# Substitutions in an antibody Fv against HigA

The target is killer suppression protein HigA from Burkholderiales, possibly a single domain of it: MGLEVAFRSKELRSTCESPAKAKRELGEGAAAALRRYLADLEAAETVAELVEMGLDFENCGSKVGLIRFGLSEGRHLYCEVNHQHVPMSGEAVDWSKVSRLKVIHIGGDL

The starting Fv: VH: EVTLKESGPALVKPTQTLTLTCTFSGFSLTFGADIVGWIRQPPGKALEWLANIFGDDGKYYNPSLKNRLTISKDTSKNQVVLTMTNMDPVDTATYYCAREMARKLNVWGQGTMVTVSS VL: DIQMTQSPSSLSASVGDRVTITCLASEDIGKRLAWYQQKPGKAPKLLIYAASRLQSGVPSRFSGSGSGTDYTLTISSLQPEDFATYYCQQNKSLPGTFGGGTKVEIK

Structure prediction before any mutation:
Amino acid sequence: MGLEVAFRSKELRSTCESPAKAKRELGEGAAAALRRYLADLEAAETVAELVEMGLDFENCGSKVGLIRFGLSEGRHLYCEVNHQHVPMSGEAVDWSKVSRLKVIHIGGDL
Amino acid sequence: EVTLKESGPALVKPTQTLTLTCTFSGFSLTFGADIVGWIRQPPGKALEWLANIFGDDGKYYNPSLKNRLTISKDTSKNQVVLTMTNMDPVDTATYYCAREMARKLNVWGQGTMVTVSS
Amino acid sequence: DIQMTQSPSSLSASVGDRVTITCLASEDIGKRLAWYQQKPGKAPKLLIYAASRLQSGVPSRFSGSGSGTDYTLTISSLQPEDFATYYCQQNKSLPGTFGGGTKVEIK
Repeated sequence: MGLEVAFRSKELRSTCESPAKAKRELGEGAAAALRRYLADLEAAETVAELVEMGLDFENCGSKVGLIRFGLSEGRHLYCEVNHQHVPMSGEAVDWSKVSRLKVIHIGGDL
Repeated sequence: EVTLKESGPALVKPTQTLTLTCTFSGFSLTFGADIVGWIRQPPGKALEWLANIFGDDGKYYNPSLKNRLTISKDTSKNQVVLTMTNMDPVDTATYYCAREMARKLNVWGQGTMVTVSS
Repeated sequence: DIQMTQSPSSLSASVGDRVTITCLASEDIGKRLAWYQQKPGKAPKLLIYAASRLQSGVPSRFSGSGSGTDYTLTISSLQPEDFATYYCQQNKSLPGTFGGGTKVEIK
């Protein structure tokens, strides 16, 4: 069991847990990318380990601890740090201490 | 310890359907982190990815072979099954199953040679 | 599909030589690249993942580098057990395509 992943809504959970629903809502390319990212999240114990595995994510400047993973054609998987207090090292998030994420959006730019 | 082993016929006639079974141990293919894939290698040629199945039953196929391939799993038996229809001599290859975790194929079966000839 | 062009297709080398093998991806794969070693009659064995990360149990004479579209596997001092065929694979997108392979032979 790796990163703990929560969901903002039942709809987001359903899309992530149903390959058929993901294909219908996102198309085959984005659904395949989503599946692989979800598997990567389960394989890592912290967000820092994702970087060691070669995964790219973007920090979204609008909120501390908000990150996104590219799916396809301008669509992204958006996650935020899901700890009571965001682990920090100085002014930056300490990704080595982030073991909980919440999926908040799947789709175009927020 | 994670292991995988392929089984199926060594000889198949053209037009027949090939069914291969991957029997694995050391992990459960019931949730999303584990992925089992099929890869083949014609004699003297490069490796070719065929299909993947995820623990959540997501299935993905090589687009050039999509109409010929079916992948499924039986978690009670720790098995993944690949079916490939309308076999042709060009499909002669060693067929491997492998476990993918964290975007790497870190454990492979020994492979099974399938010859397609009259 | 992302195409992987691997070079050279074969090379001859002596024990102790430095060997370099390259893979070129048809588009930026963001270091989502693995290297495998295969000996005759055996399944491939993972050497390098994420372009530069050494798999557990793999000798330190193996190293990987690169970014974008250009990637390299290096064997710093070739050993007798290193005579094999080497493959790269991109795992950015499905299908996870392989390079054509590089056979490393005894000179």

The site is mostly helical. It offers basic R35 and R36, acidic D40 and E42, small nonpolar A39 and A43, and a stretch from E52 to L55 that runs into a loop.

Binder residues are marked HC (heavy chain) or LC (light chain), and unmarked residues are the target's. Numbering is sequential along each chain, not by an antibody scheme. Every binding label comes from a predicted interface, so structures and outcomes alike are computed, not measured.

## 1. HC Y60E

HC Y60 in CDR-H2 rests against K23, A32 and R35. True or false: glutamate here would boost affinity.

Prediction: False; affinity stays level. The glutamate forms a salt bridge with R36, perhaps offsetting the loss of the ring's packing and of LC N91's backbone hydrogen bond to R36. The start remains the best design so far.

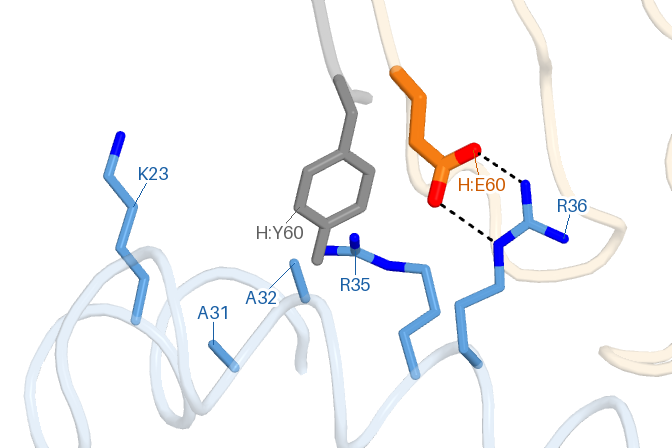
HC Y60E, with the old side chain gray, the new one orange, and target K23, A31, A32, R35 and R36 blue. Only one of the repeated predictions is pictured each time, with dashes for its possible hydrogen bonds; only those that persist from model to model count as bonds in the text.

## 2. HC D56K + LC L94G

HC D56 in CDR-H2 forms a salt bridge with R35, while LC L94 in CDR-L3 grazes A32 and R36. What binding outcome is expected from lysine and glycine?

Prediction: Likely impaired relative to the start. No reliable pose emerges. Lysine facing R35 plausibly turns attraction into repulsion, though the glycine may also contribute.

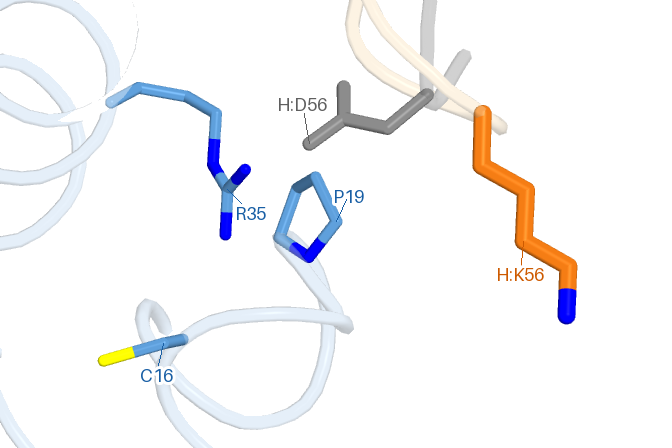
HC D56K with target C16, P19 and R35.

## 3. HC F54L + HC G58S

In CDR-H2, HC F54 lies against R35 and R36, and HC G58 just reaches P19. Would this design bind less well than the start?

Prediction: Yes, less well. Its pose is uncertain. Leucine may cover the arginines less effectively than a flat ring, or serine may strain the loop.

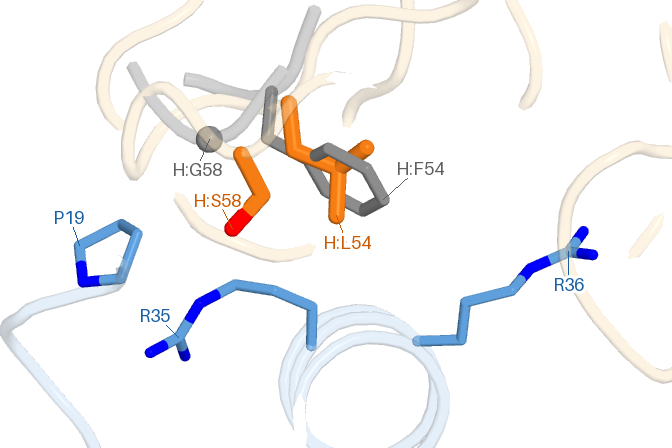
HC F54L + HC G58S laid onto the earlier design's pose, with target P19, R35 and R36.

## 4. LC R32L

LC R32 in CDR-L1 only brushes Y37, G54, L55 and D56. Is leucine a gain, a loss or neutral for binding?

Prediction: A large gain. Leucine settles against G54 and L55, although HC A33 loses its backbone hydrogen bond to E42. A compact nonpolar side chain probably suits this loop better than a long charged one. This becomes the best design so far.

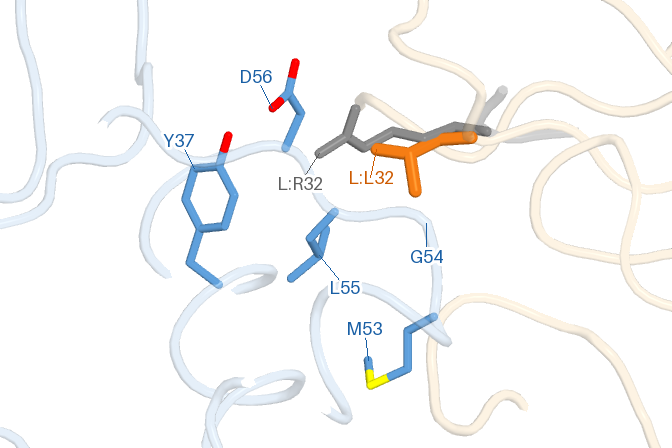
LC R32L with target Y37, M53, G54, L55 and D56.

## 5. HC A102P + LC K92Y

HC A102 in CDR-H3 sits against M53, and LC K92 in CDR-L3 skims R36. What is the call on this pair: keep, cut or indifferent?

Prediction: Cut; binding worsens sharply. Proline could distort CDR-H3, or tyrosine could crowd R36, but without a dependable pose the cause stays open.

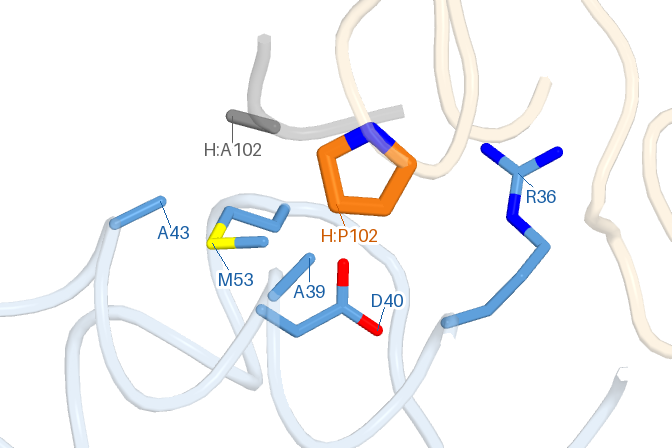
HC A102P laid onto the earlier design's pose, with target R36, A39, D40, A43 and M53.

## 6. HC G32I + HC R103M

HC G32 in CDR-H1 has slight contact with E42. HC R103 in CDR-H3 lies against like-charged R36 and forms a salt bridge with D40. True or false: these substitutions would raise affinity.

Prediction: False; affinity drops steeply. No trustworthy pose results. Methionine may leave D40 without a polar partner, but this design does not separate the two substitutions.

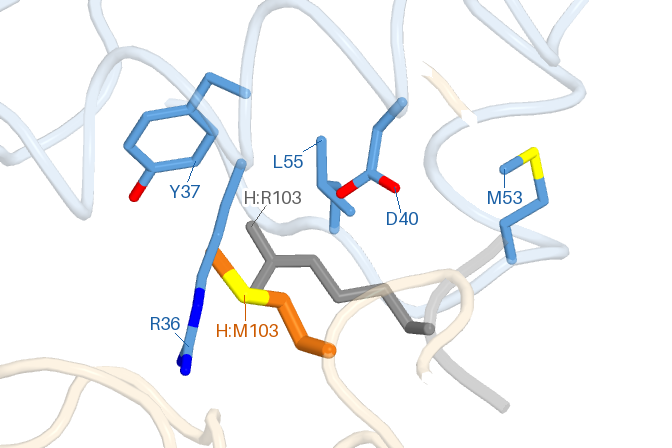
HC R103M with target R36, Y37, D40, M53 and L55.

## 7. HC G58A + LC L32F

HC G58 grazes P19, and LC L32 covers G54 and L55. How should enlarging both compare with the best design so far?

Prediction: Binding is likely impaired. Alanine meets P19 and R35, phenylalanine retains the loop contacts, and LC R53 gains a salt bridge with E52. However, HC F54 comes off R36, so the extra bulk may shift the fit unfavorably.

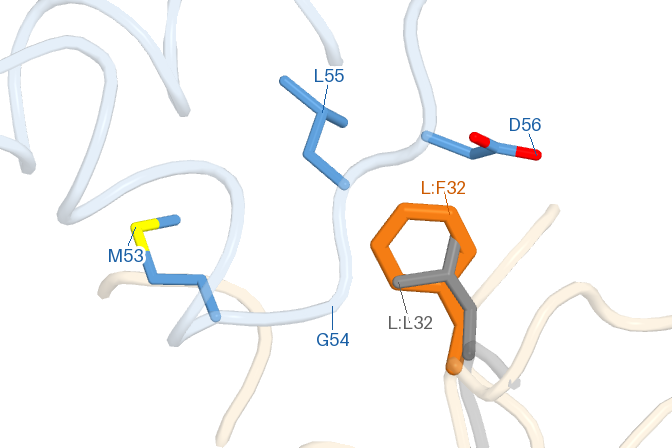
LC L32F with target M53, G54, L55 and D56.

## 8. HC F31K + HC G32I

In CDR-H1, HC F31 has no steady target contact, and HC G32 only brushes E42. Would this pair bind less well than the best design so far?

Prediction: No, it would bind better. Lysine leans on E42, while isoleucine nestles among R35, L38, A39 and E42. Both HC I32 and HC A33 now make backbone hydrogen bonds to E42. Filling space along the helix probably helps, as may a positive charge near E42. Both substitutions carry forward.

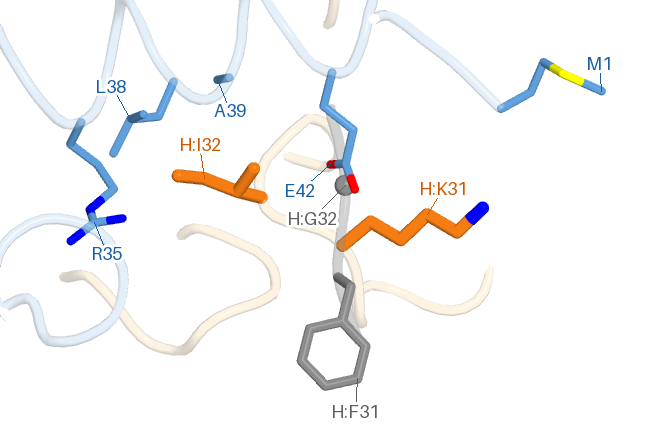
HC F31K + HC G32I with target M1, R35, L38, A39 and E42.

## 9. HC R103H

HC R103 presses against R36 and D40, pairing its charge with D40. Does histidine rate as a gain, a loss or neutral?

Prediction: A loss. Histidine touches D40 and hydrogen-bonds to it, but the salt bridge and R36 contact disappear, and LC L32 leaves L55. The rigid ring may fit this spot poorly, so charge need not be the whole explanation.

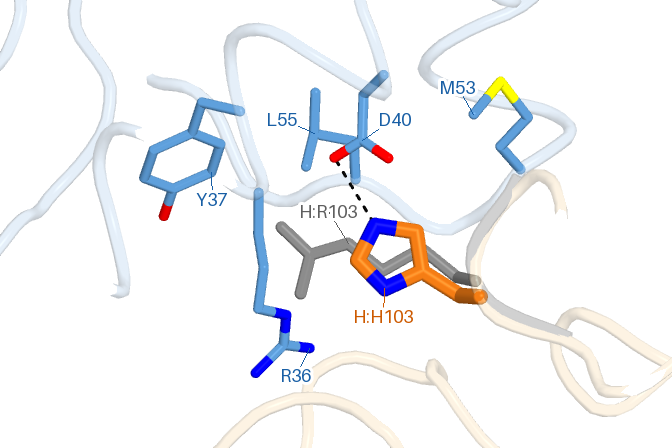
HC R103H with target R36, Y37, D40, M53 and L55.

## 10. HC M101Y + HC N106D

In CDR-H3, HC M101 rests on A43, while HC N106 makes no lasting target contact. Keep, cut or indifferent?

Prediction: Keep; binding improves. Tyrosine still rests on A43, aspartate finds no steady partner, and LC L32 loses touch with L55. These contacts do not explain the improvement. Both substitutions join the best design so far.

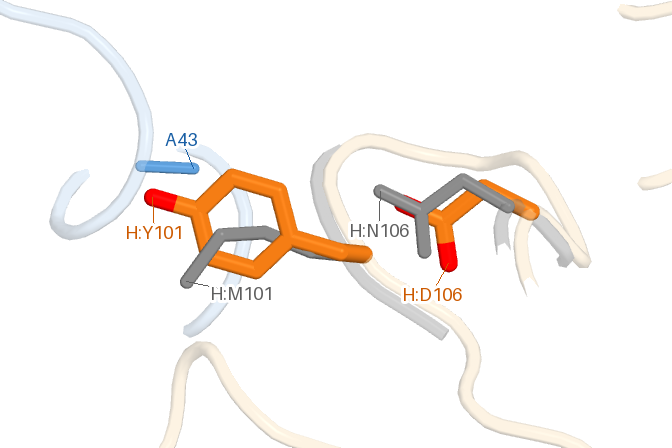
HC M101Y + HC N106D with target A43.

## 11. HC F54Y

HC F54 now spans R35, R36 and A39. True or false: adding a hydroxyl to its ring would boost affinity.

Prediction: False; affinity holds about level. Tyrosine keeps R35 and A39 but releases R36. Meanwhile HC D56 packs against R35, and LC K92 gains a backbone hydrogen bond to R36. The changes seem to balance, and phenylalanine stays.

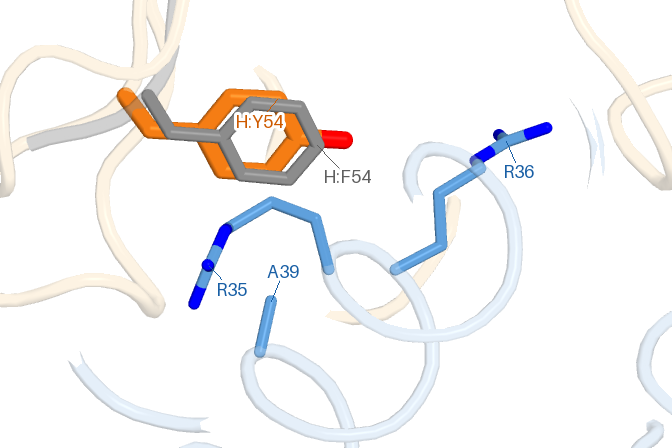
HC F54Y with target R35, R36 and A39.

## 12. HC I32L + LC A50N

HC I32 contacts R35, L38, A39 and E42, and LC A50 in CDR-L2 touches M53. What is the expected effect on binding?

Prediction: Likely impaired relative to the best design so far. Leucine keeps the backbone hydrogen bond to E42, but neither it nor HC K31 packs there any longer. Asparagine stays on M53 and hydrogen-bonds to the backbone of E52 and G54, while LC R53 loses its bond to the E52 backbone. The new bonds apparently fail to repay the losses.

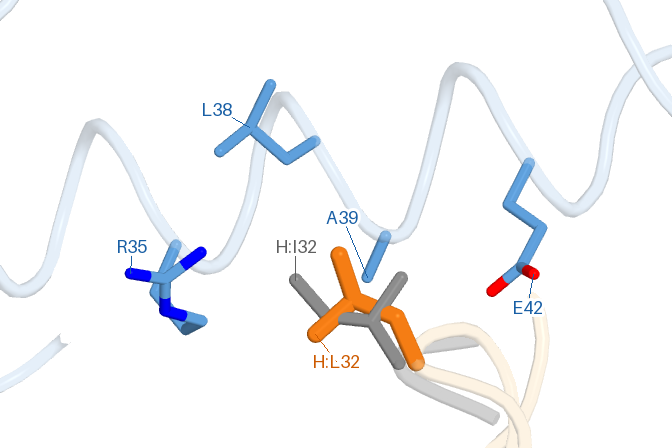
HC I32L with target R35, L38, A39 and E42.

## 13. HC A33S

HC A33 in CDR-H1 sits against E42 and A43, with a backbone hydrogen bond to E42. Would the design bind less well with serine?

Prediction: No, about as well. Serine preserves those contacts and adds a hydrogen bond to E42, which may merely replace bonds to water. Alanine is retained.

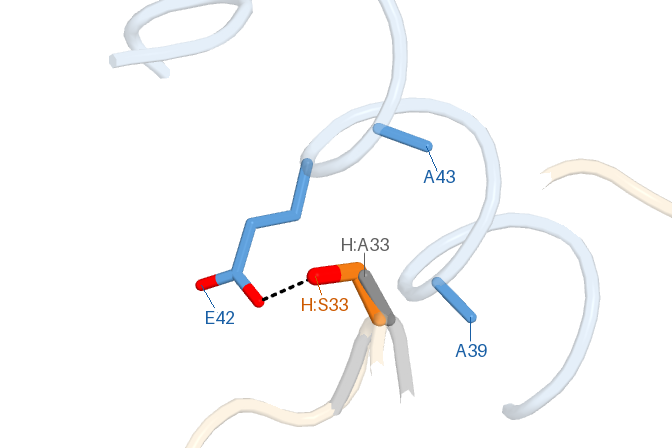
HC A33S with target A39, E42 and A43.

## 14. HC K31N + LC A50Y

HC K31 leans on E42, and LC A50 on M53. Is this pair a gain, a loss or neutral?

Prediction: A loss. Asparagine touches and hydrogen-bonds to E42, tyrosine covers E52 and M53, LC L32 regains L55, and LC R53 forms a salt bridge with E52. Yet HC I32 and HC A33 lose their backbone hydrogen bonds to E42, and HC Y60 leaves K23. The light chain's gains may come at the expense of the heavy chain's fit.

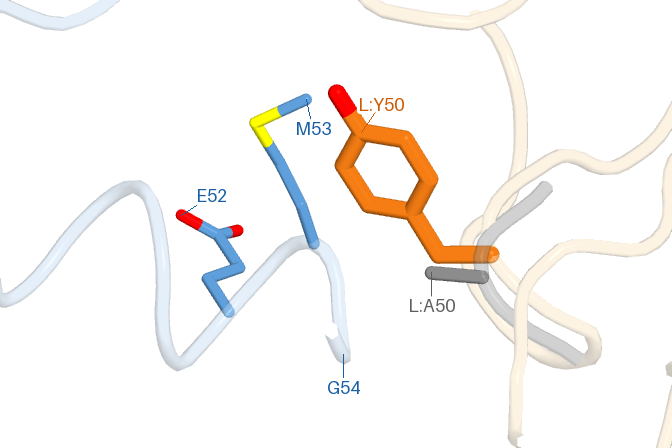
LC A50Y with target E52, M53 and G54.

## 15. HC A33H + HC R103K

HC A33 fits against E42 and A43. HC R103 contacts R36 and L55 and forms its salt bridge with D40. Is the call keep, cut or indifferent?

Prediction: Cut; binding becomes far worse. The pose is unresolved. Histidine may be too bulky for alanine's place, and lysine may not reproduce arginine's hydrogen-bond geometry at D40.

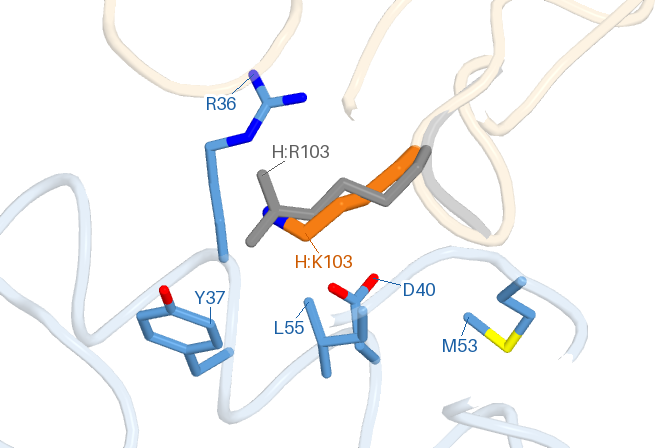
HC R103K with target R36, Y37, D40, M53 and L55.

## 16. HC Y60H + LC R53F

HC Y60 covers K23, A32 and R35. LC R53 in CDR-L2 lies along E52 and hydrogen-bonds to its backbone. True or false: this pair would increase affinity.

Prediction: False; affinity goes down. Histidine keeps only A32, and phenylalanine scarcely reaches E52, although LC L32 recovers L55. Thinner contact at either substituted position could be responsible.

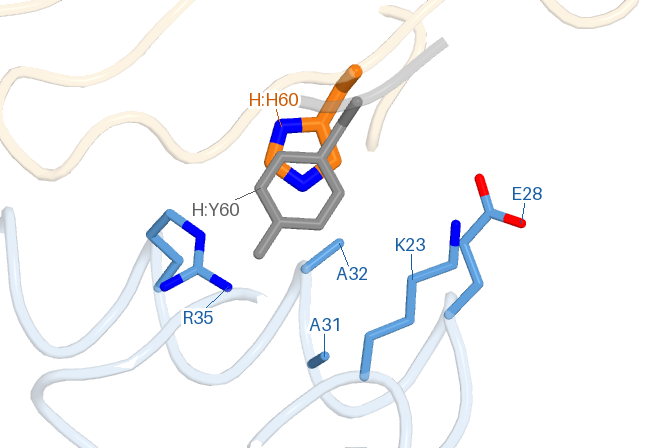
HC Y60H with target K23, E28, A31, A32 and R35.

## 17. LC R53K + LC G96L

LC R53 holds the backbone of E52, while LC G96 in CDR-L3 has no consistent target contact. What outcome is expected against the best design so far?

Prediction: Binding likely improves. Lysine lies against E52 and trades the backbone bond for a salt bridge. Leucine only grazes R36, but that arginine gains hydrogen bonds from LC N91 and the backbone of LC K92. Charge pairing, a better-supported CDR-L3 or both may account for this. The pair carries forward.

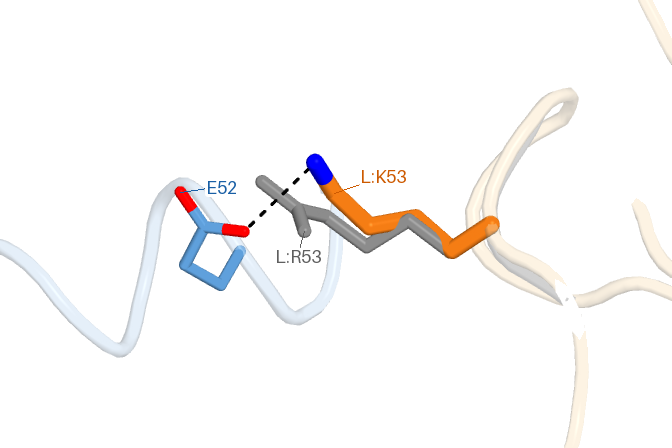
LC R53K with target E52.

## 18. HC F54Y + HC R103N

HC F54 spans R35, R36 and A39, and HC R103 touches R36 and L55 while pairing with D40. Would this design bind less well than the best design so far?

Prediction: No, about as well. Tyrosine keeps the ring's contacts, asparagine hydrogen-bonds to D40, and LC L94 shifts from R36 to A32. Relief of repulsion near R36 may offset the lost salt bridge and packing. Neither substitution is adopted.

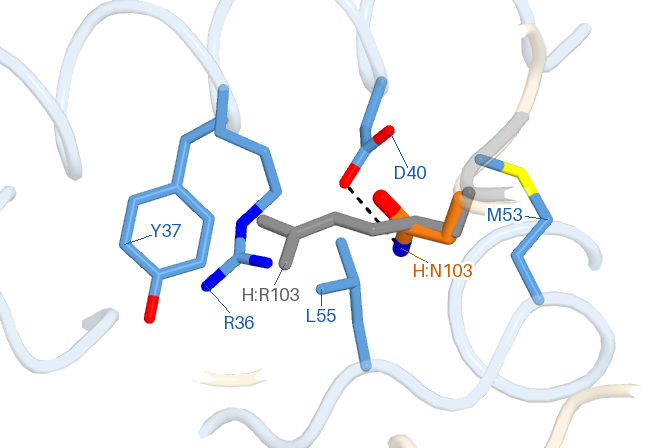
HC R103N with target R36, Y37, D40, M53 and L55.

## Which design ranks best overall?

Design 17 does, with a confidently modelled interface and far better predicted binding than the start. It carries HC F31K + HC G32I + HC M101Y + HC N106D + LC R32L + LC R53K + LC G96L.

Its sequence: VH: EVTLKESGPALVKPTQTLTLTCTFSGFSLTKIADIVGWIRQPPGKALEWLANIFGDDGKYYNPSLKNRLTISKDTSKNQVVLTMTNMDPVDTATYYCAREYARKLDVWGQGTMVTVSS VL: DIQMTQSPSSLSASVGDRVTITCLASEDIGKLLAWYQQKPGKAPKLLIYAASKLQSGVPSRFSGSGSGTDYTLTISSLQPEDFATYYCQQNKSLPLTFGGGTKVEIK

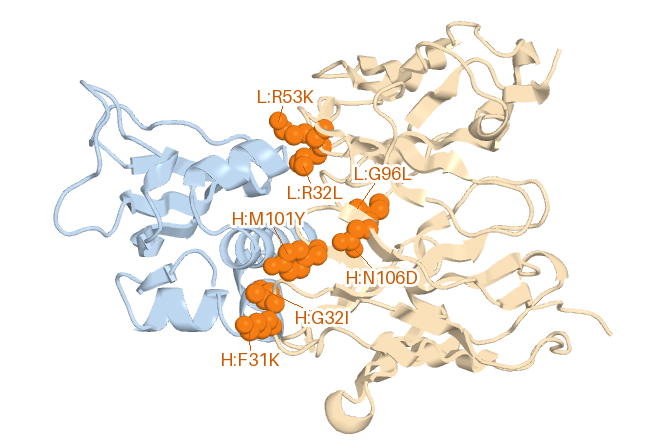
The whole final complex, with the target pale blue, the binder pale orange, and side chains that differ from the start as orange spheres.

## What does this target want from a binder?

Around R35 and R36, the predictions favor acidic partners at HC D56 and HC E100, an aromatic ring at HC 54, and hydrogen bonds from LC N91 and LC K92. HC 60 accepts tyrosine or glutamate. Toward E42 and A43, they favor HC K31 with HC I32, a small residue at HC 33, and intact backbone hydrogen bonds to E42. HC Y101 with HC D106 is also favored, for unclear reasons.

D40 appears to want a well-fitting polar partner at HC 103. Arginine serves, as does asparagine alongside HC F54Y, whereas histidine does less well.

Along E52 to L55, the predictions favor leucine at LC 32, the only improvement traced to a single substitution. They also favor alanines at HC 102 and LC 50, and lysine at LC 53 together with leucine at LC 96.

They disfavor designs that put positive charge at HC 56, proline at HC 102, methionine at HC 103, or extra bulk at HC 58 or LC 50, as well as histidine at HC 33. Each of these comes paired with another substitution, so individual blame is uncertain. Added contacts often fail to improve predicted binding when existing ones on the helix are lost.